Client: How does a binder grip a surface where greasy side chains lie among charged ones? That is the problem on the strands and loops of my target, a DUF481 domain-containing protein from Verrucomicrobiota.

The target sequence is: MKYLAGLGGIFCACSSVAFAEVDSEIPLGIEAVTGLRTDYVHRGFQLAESALDFQLEAEIILSNNNSLSLGFAHLSESGEDFNETWSYLEFSHSFNKHLTSGASFTYRDRNESILQGGFDLGLFTSYSINDVWRWRNELNFDLGVDGVYLNTELEWSQIISNKSFVTIKAGLSWVSEYLERDGLNDFHTRLTYTYALSDQVSFTPFIGSSIQIEDKDADDILYGGLWFEVIF

The starting nanobody is: EVQLVESGGGLVQAGGSLRLSCAASGFKFGFYDMDWYRQAPGKQRVVVASITNLGAIDYSNSVKGRFTISRDNAKNTVYLQMNSLKPEDTAVYYCAATRRLRHGWIVEYWGQGTQVTVSS

Co-folded model of the target and the binder:
Amino acid sequence: MKYLAGLGGIFCACSSVAFAEVDSEIPLGIEAVTGLRTDYVHRGFQLAESALDFQLEAEIILSNNNSLSLGFAHLSESGEDFNETWSYLEFSHSFNKHLTSGASFTYRDRNESILQGGFDLGLFTSYSINDVWRWRNELNFDLGVDGVYLNTELEWSQIISNKSFVTIKAGLSWVSEYLERDGLNDFHTRLTYTYALSDQVSFTPFIGSSIQIEDKDADDILYGGLWFEVIF
Amino acid sequence: EVQLVESGGGLVQAGGSLRLSCAASGFKFGFYDMDWYRQAPGKQRVVVASITNLGAIDYSNSVKGRFTISRDNAKNTVYLQMNSLKPEDTAVYYCAATRRLRHGWIVEYWGQGTQVTVSS
């Protein structure tokens, strides 16, 4: 299971490991995603509208039960000054067929945002109930805002055909000292439909929501978009 | 071209052993979960053994203690060691590879199968 928030910061800066030639005996998997969306929502905060994004992730299998992912992402608001660049490292350990846990270290650089960027330390656990249902939990210490974010999600995924896949996620989050929020933060959902154009290329229209709970002044958000994905 | 090719099937007497191999090509084997399935005549295909890309292993109750799954990522091969075979183990055995990607994409490949027949 991979950390898919796509919200990374630079750890050890421009780490050449992500772009360096890996030892031929170590398997390296690469995913690249580009897309557009009507809104960019991060942890229940709307940070941008009409945004374009690019994401690149490399995964390295270290040994039995252990993997390391390195990621880079950039998002920019169309026609506006907002942008965000992030990079991350994610270590994952598989305890059994169902249970994976890990830790992440992320750096986010944001301009013109209510949510200050910086380092973020994460812990996650993912439990595959069966082939269809997964339960994910994450805890993040966001050093940019000196806040804590806790999230729990339930995911339903179904293979519709050899080339078609549907995923529905729903989750709740809690925060502590996260900007001006403290308590039950949002209820959020996402529905995706993925179509594989080939063994290496797919596209995914999506819609999602974030229903604000603790911050009574914040608007609920409904968003949509499209991702185009290539694997190597 | 993606290929999964099973081998090692055949006819064996009850109580005997067989070792199945599934050789993979055309994709990054180390990132895929590997499963052995079997399909007995007139029955649905069912999983008998699983090994994740990170090495976590699971068995169905009907084969636990008798079958052993393993993988060799350097050779792009998954194995099923079948000991103490019973006539009930007679089936076509398939290997399958699965990789769950971001955004809900699930890449899945199947082999063509190899026959295992266990005589009384």

Consultant: It has to cover the nonpolar patches while leaving polar groups a partner or access to water. The structures and binding effects here are a model's predictions, presumably sensible estimates but never measurements. Numbering runs sequentially along each chain, without an antibody scheme. Each mutant is built on and compared with the best design so far, the reference.

Client: What does V107L do in the binder's CDR3?

Consultant: It ranks better. Valine has no consistent contact with the target, whereas leucine just reaches target D199 and I231. The extra carbon may help cover the edge of the site, though such light contact is a thin explanation. V107L joins the reference.

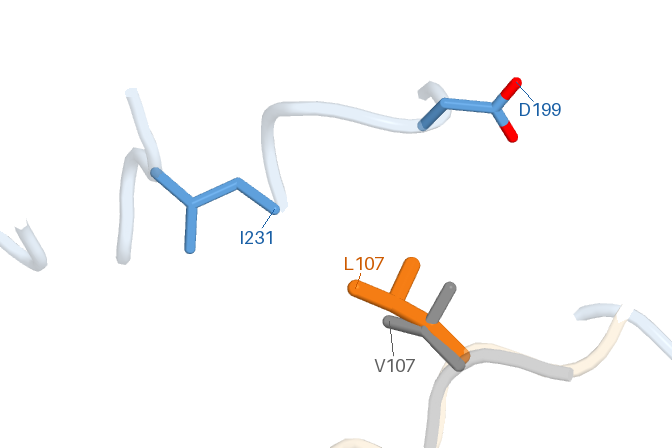
V107L with target D199 and I231, showing the old side chain in gray, the new one in orange and target residues in blue. These views use one predicted model apiece and draw its polar contacts as dashes; only those that persist from model to model count as bonds in the text.

Client: And R100G, in the same loop?

Consultant: That is a large predicted loss. Arginine hydrogen-bonds to the backbone of target D131 and lies against target R134, despite their shared positive charge. With glycine, the binder cannot be placed reliably. Losing those contacts and loosening the loop are plausible causes. R100 stays.

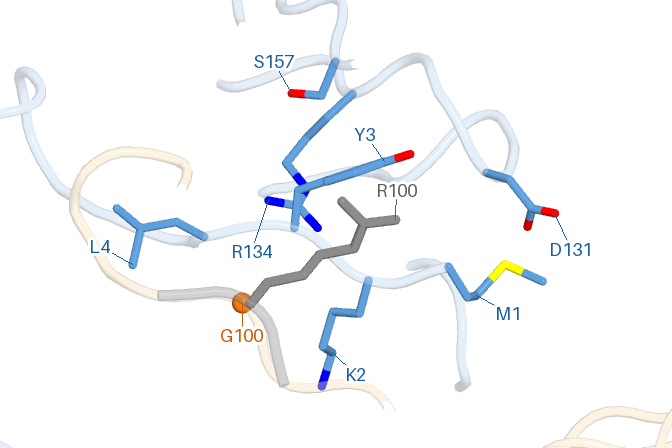
R100G with target residues including D131, R134 and S157.

Client: How does A56P fare in CDR2?

Consultant: Predicted binding is improved. Alanine rests against target N96 and K97, and proline against target S94 and N96. Its ring restricts the backbone and may steady the loop in a suitable shape. Elsewhere, binder R100 gains a hydrogen bond to target S157. The reference now carries A56P too.

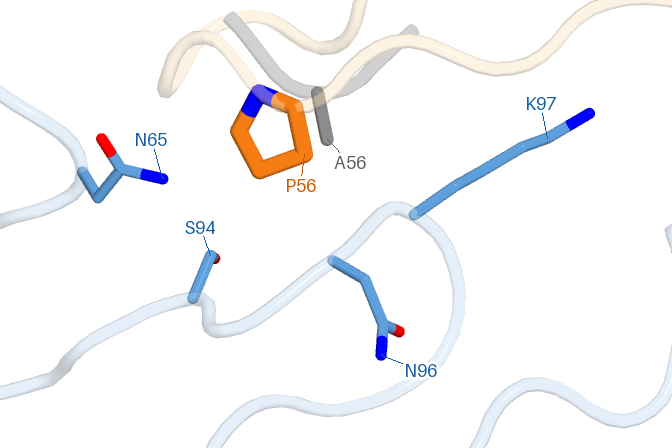
A56P beside target N65, S94, N96 and K97.

Client: What about H103T in CDR3?

Consultant: It ranks about the same. Both residues touch target V33 and W227. Threonine trades histidine's backbone hydrogen bond to target T194 for a hydrogen bond to target E229. Meanwhile, binder L101 loses contact with target I231, and binder R102 loses its salt bridge to target E31. The gains and losses may cancel, and the reference keeps H103.

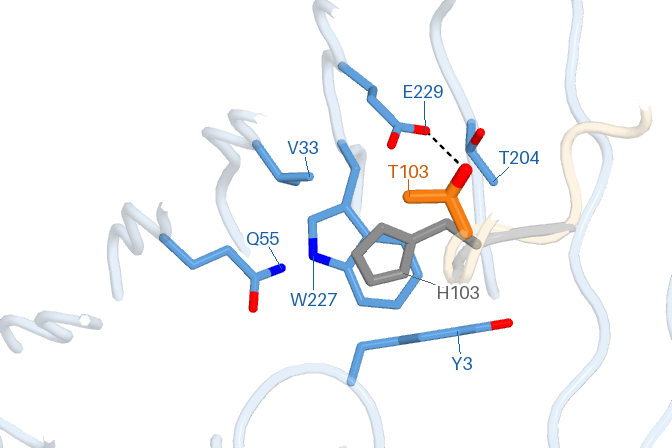
H103T with target residues including V33, W227 and E229.

Client: What happens with I106L, also in CDR3?

Consultant: The mutant ranks far worse. Either isomer meets target I159 and F165, so the differences show elsewhere. Binder R100 gains a salt bridge to target E155, but the links from binder R100, R102 and H103 to target D131, E31 and T194, respectively, disappear. Isoleucine's branch near the backbone may hold the loop in position, and it is retained.

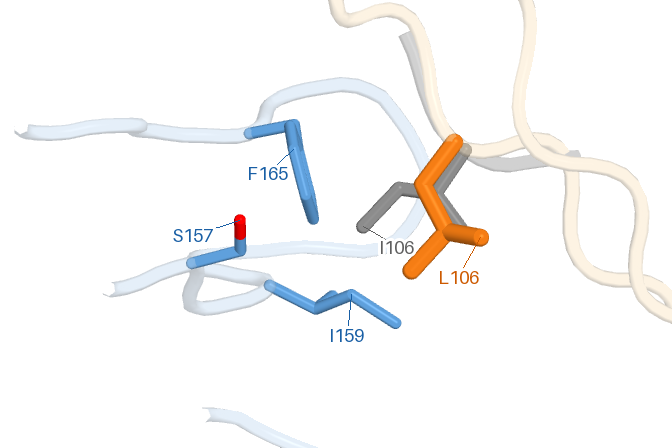
I106L beside target S157, I159 and F165.

Client: And the CDR3 mutation L101R?

Consultant: It is predicted to impair binding severely. Leucine lies against target E31 and I231, while the mutant has no dependable docked position. Arginine might seem a natural partner for the glutamate, but this spot probably suits a compact nonpolar group. L101 remains.

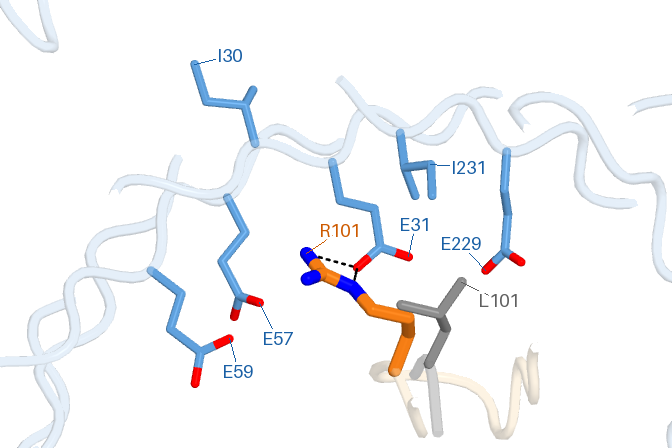
L101R with target residues including E31, E229 and I231.

Client: What does reversing a CDR3 charge with R100E do?

Consultant: Predicted binding is greatly reduced. Glutamate forms a salt bridge with target R134, but sits near the negative target E155 and lacks arginine's hydrogen bonds to target D131 and S157. Taken with the glycine mutant, this suggests that a long hydrogen-bond donor matters more than relieving the apparent repulsion. Arginine is kept.

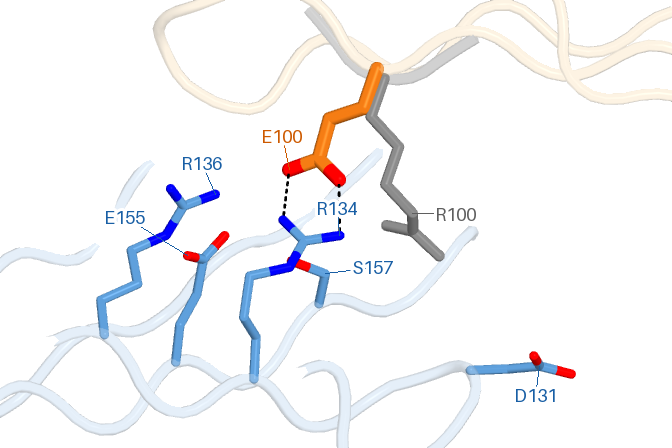
R100E among target D131, R134, R136, E155 and S157.

Client: How about its neighbor, R99N?

Consultant: This ranks far worse. Arginine only grazes target G29 and E31, and asparagine makes no lasting contact. However, binder K28, R100 and L101 also lose their packing against target F232, R134 and E31, respectively. R99 may therefore support the surrounding loops or complement the acidic surface nearby. It stays in the reference.

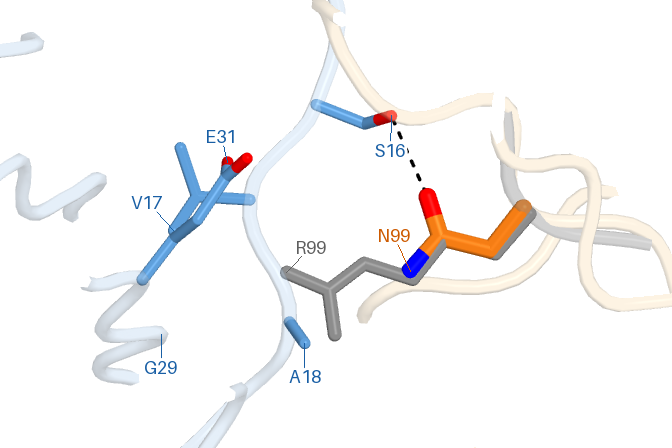
R99N with target residues including G29 and E31.

Client: Back in CDR2, what comes of D58Y?

Consultant: It gives a predicted loss. Both side chains lean on target K97, but tyrosine gives up a negative charge that presumably suits the lysine. Binder R100 also loses its hydrogen bond to target S157. D58 is retained.

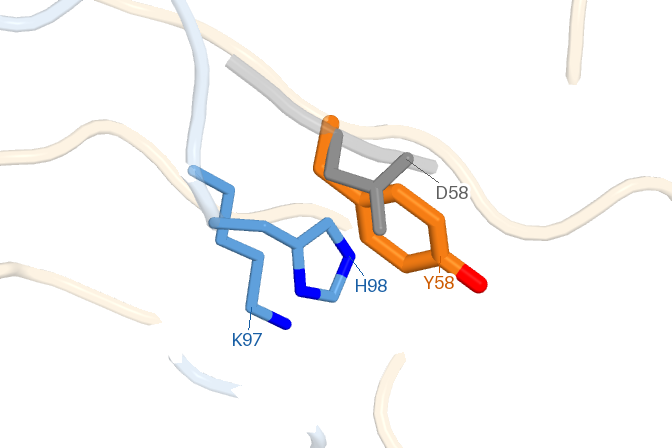
D58Y beside target K97 and H98.

Client: And exchanging aromatics in CDR3, with W105Y?

Consultant: The predicted loss is large. Tryptophan spans target F165, T194, A196, D199 through S202, and E229. Tyrosine keeps only F165, T194 and A196, so its ring seems too small for the patch. Binder D35 gains a salt bridge to target K97, but binder R100 and H103 lose their hydrogen bonds to target D131 and T194. The mutation is dropped.

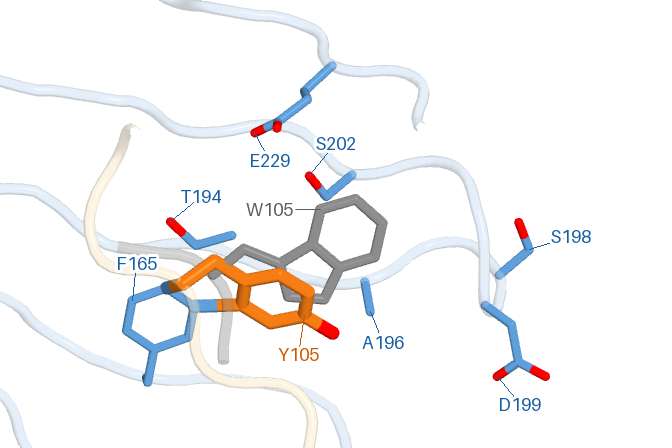
W105Y with target residues including F165, T194, A196 and E229.

Client: What does S50T do in CDR2?

Consultant: Predicted binding is essentially unchanged. Threonine still touches target K97 but lacks serine's hydrogen bond to it. Binder D58 gains a salt bridge to that lysine, perhaps compensating, while binder R102 loses its bridge to target E31. The reference keeps serine.

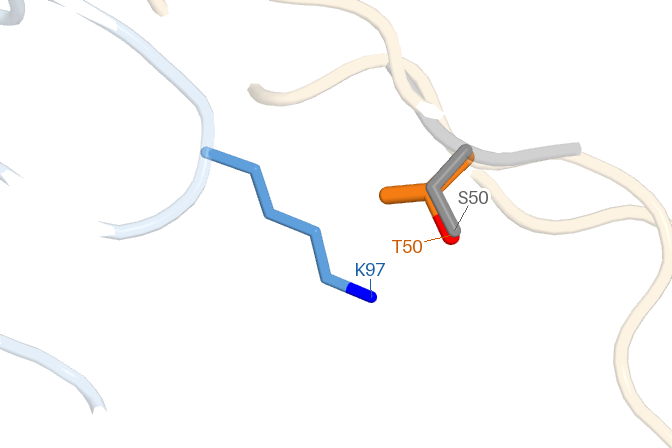
S50T beside target K97.

Client: How does W105L in CDR3 compare with the reference?

Consultant: It ranks far worse. Of tryptophan's broad footprint, leucine retains only target F165. Binder R100, R102 and H103 also lose polar links to target S157, E31 and T194, respectively. Alongside the tyrosine result, this implies that the position needs a wide ring surface as well as hydrophobicity. W105 stays.

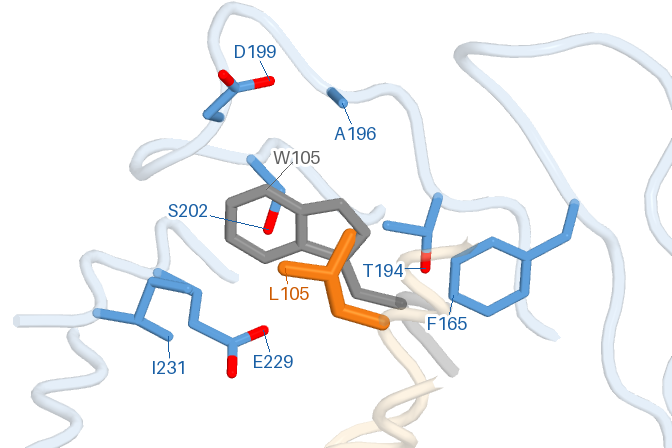
W105L with target residues including F165, T194, A196 and D199.

Client: What about L54I in CDR2?

Consultant: Predicted binding is reduced. Both isomers contact target I61, N65 and S94, and both form a backbone-to-backbone hydrogen bond with N65. Binder R100 loses its hydrogen bond to target S157, but the local contacts do not explain the result. Leucine is kept.

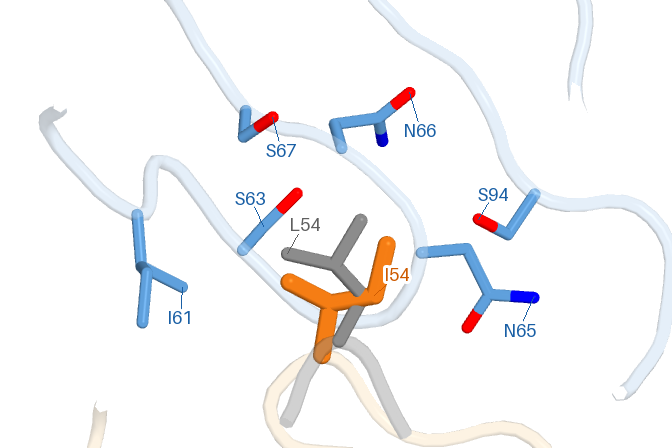
L54I with target residues including I61, N65 and S94.

Client: And N53K, next door?

Consultant: That is a predicted gain. Asparagine merely brushes target I61, whereas lysine packs against it and forms a salt bridge with target E59. Lysine's hydrocarbon stem and charged tip seem to suit this pairing of a greasy residue and an acid. Binder R102 also exchanges its salt bridge to target E31 for a backbone hydrogen bond. N53K enters the reference.

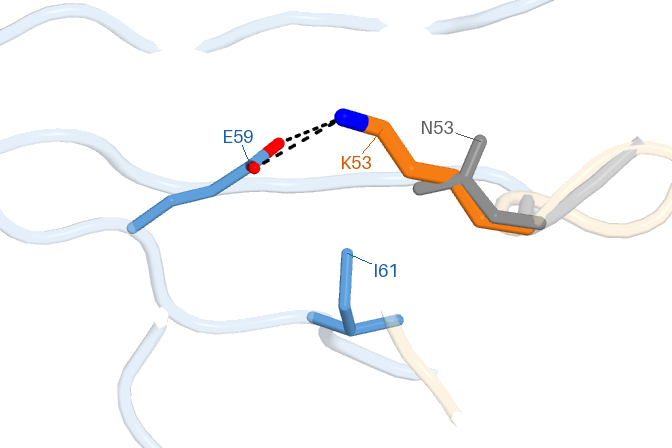
N53K beside target E59 and I61.

Client: What does F31M do in CDR1?

Consultant: It ranks about level with the reference. Methionine covers the same target residues as phenylalanine: P27, L28, G29, E59 and I61. Nonpolar bulk appears to be enough here, even without a ring. The binder keeps F31.

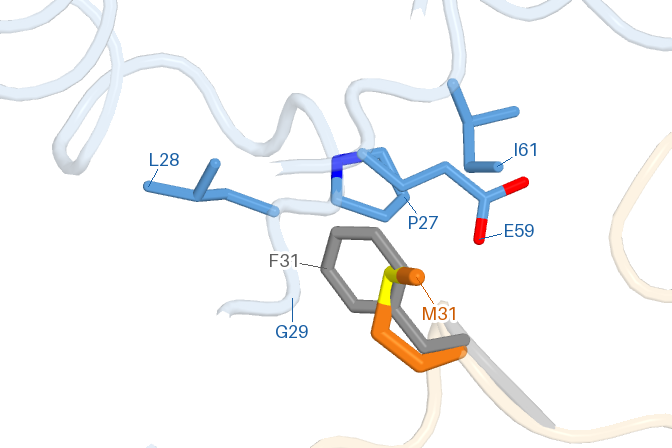
F31M among target P27, L28, G29, E59 and I61.

Client: Which design comes out best overall?

Consultant: The one combining N53K, A56P and V107L, which ranks far better than the start and has a confidently predicted interface.

Its sequence is: EVQLVESGGGLVQAGGSLRLSCAASGFKFGFYDMDWYRQAPGKQRVVVASITKLGPIDYSNSVKGRFTISRDNAKNTVYLQMNSLKPEDTAVYYCAATRRLRHGWILEYWGQGTQVTVSS

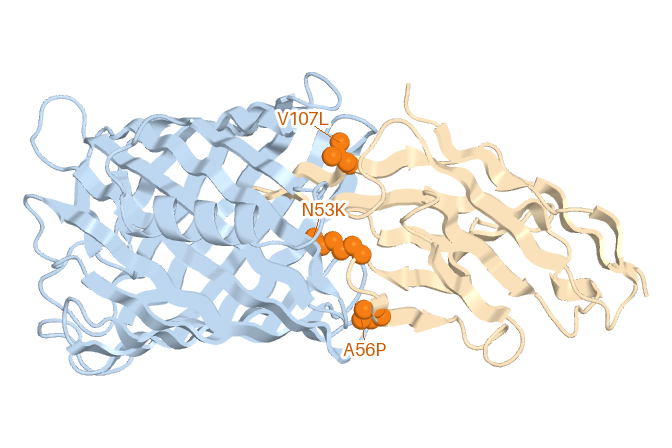
The final complex, with the target in pale blue, the binder in pale orange and side chains that differ from the start as orange spheres.

Client: So what does this target want from a binder?

Consultant: The predictions favor a closely fitted CDR3. That means broad W105 over the patch around target F165 and A196, beta-branched I106 against target I159 and F165, and nonpolar L101 by target I231, with leucine at binder position 107. They also favor arginine at binder positions 99 and 100, the latter donating hydrogen bonds to target D131 and S157.

In CDR2, they favor complementary charges, with K53 facing target E59 and D58 beside target K97, along with leucine at 54 and rigid proline at 56. There is some latitude elsewhere, since the binder tolerates methionine at 31 and threonine at 50 or 103.

The changes they disfavor are shrinking W105, putting a charge at 101, giving up the charges at 58, 99 or 100, and treating leucine and isoleucine as interchangeable at 54 or 106. A new salt bridge alone does not assure a predicted gain, so weigh it against the packing and hydrogen bonds lost around it.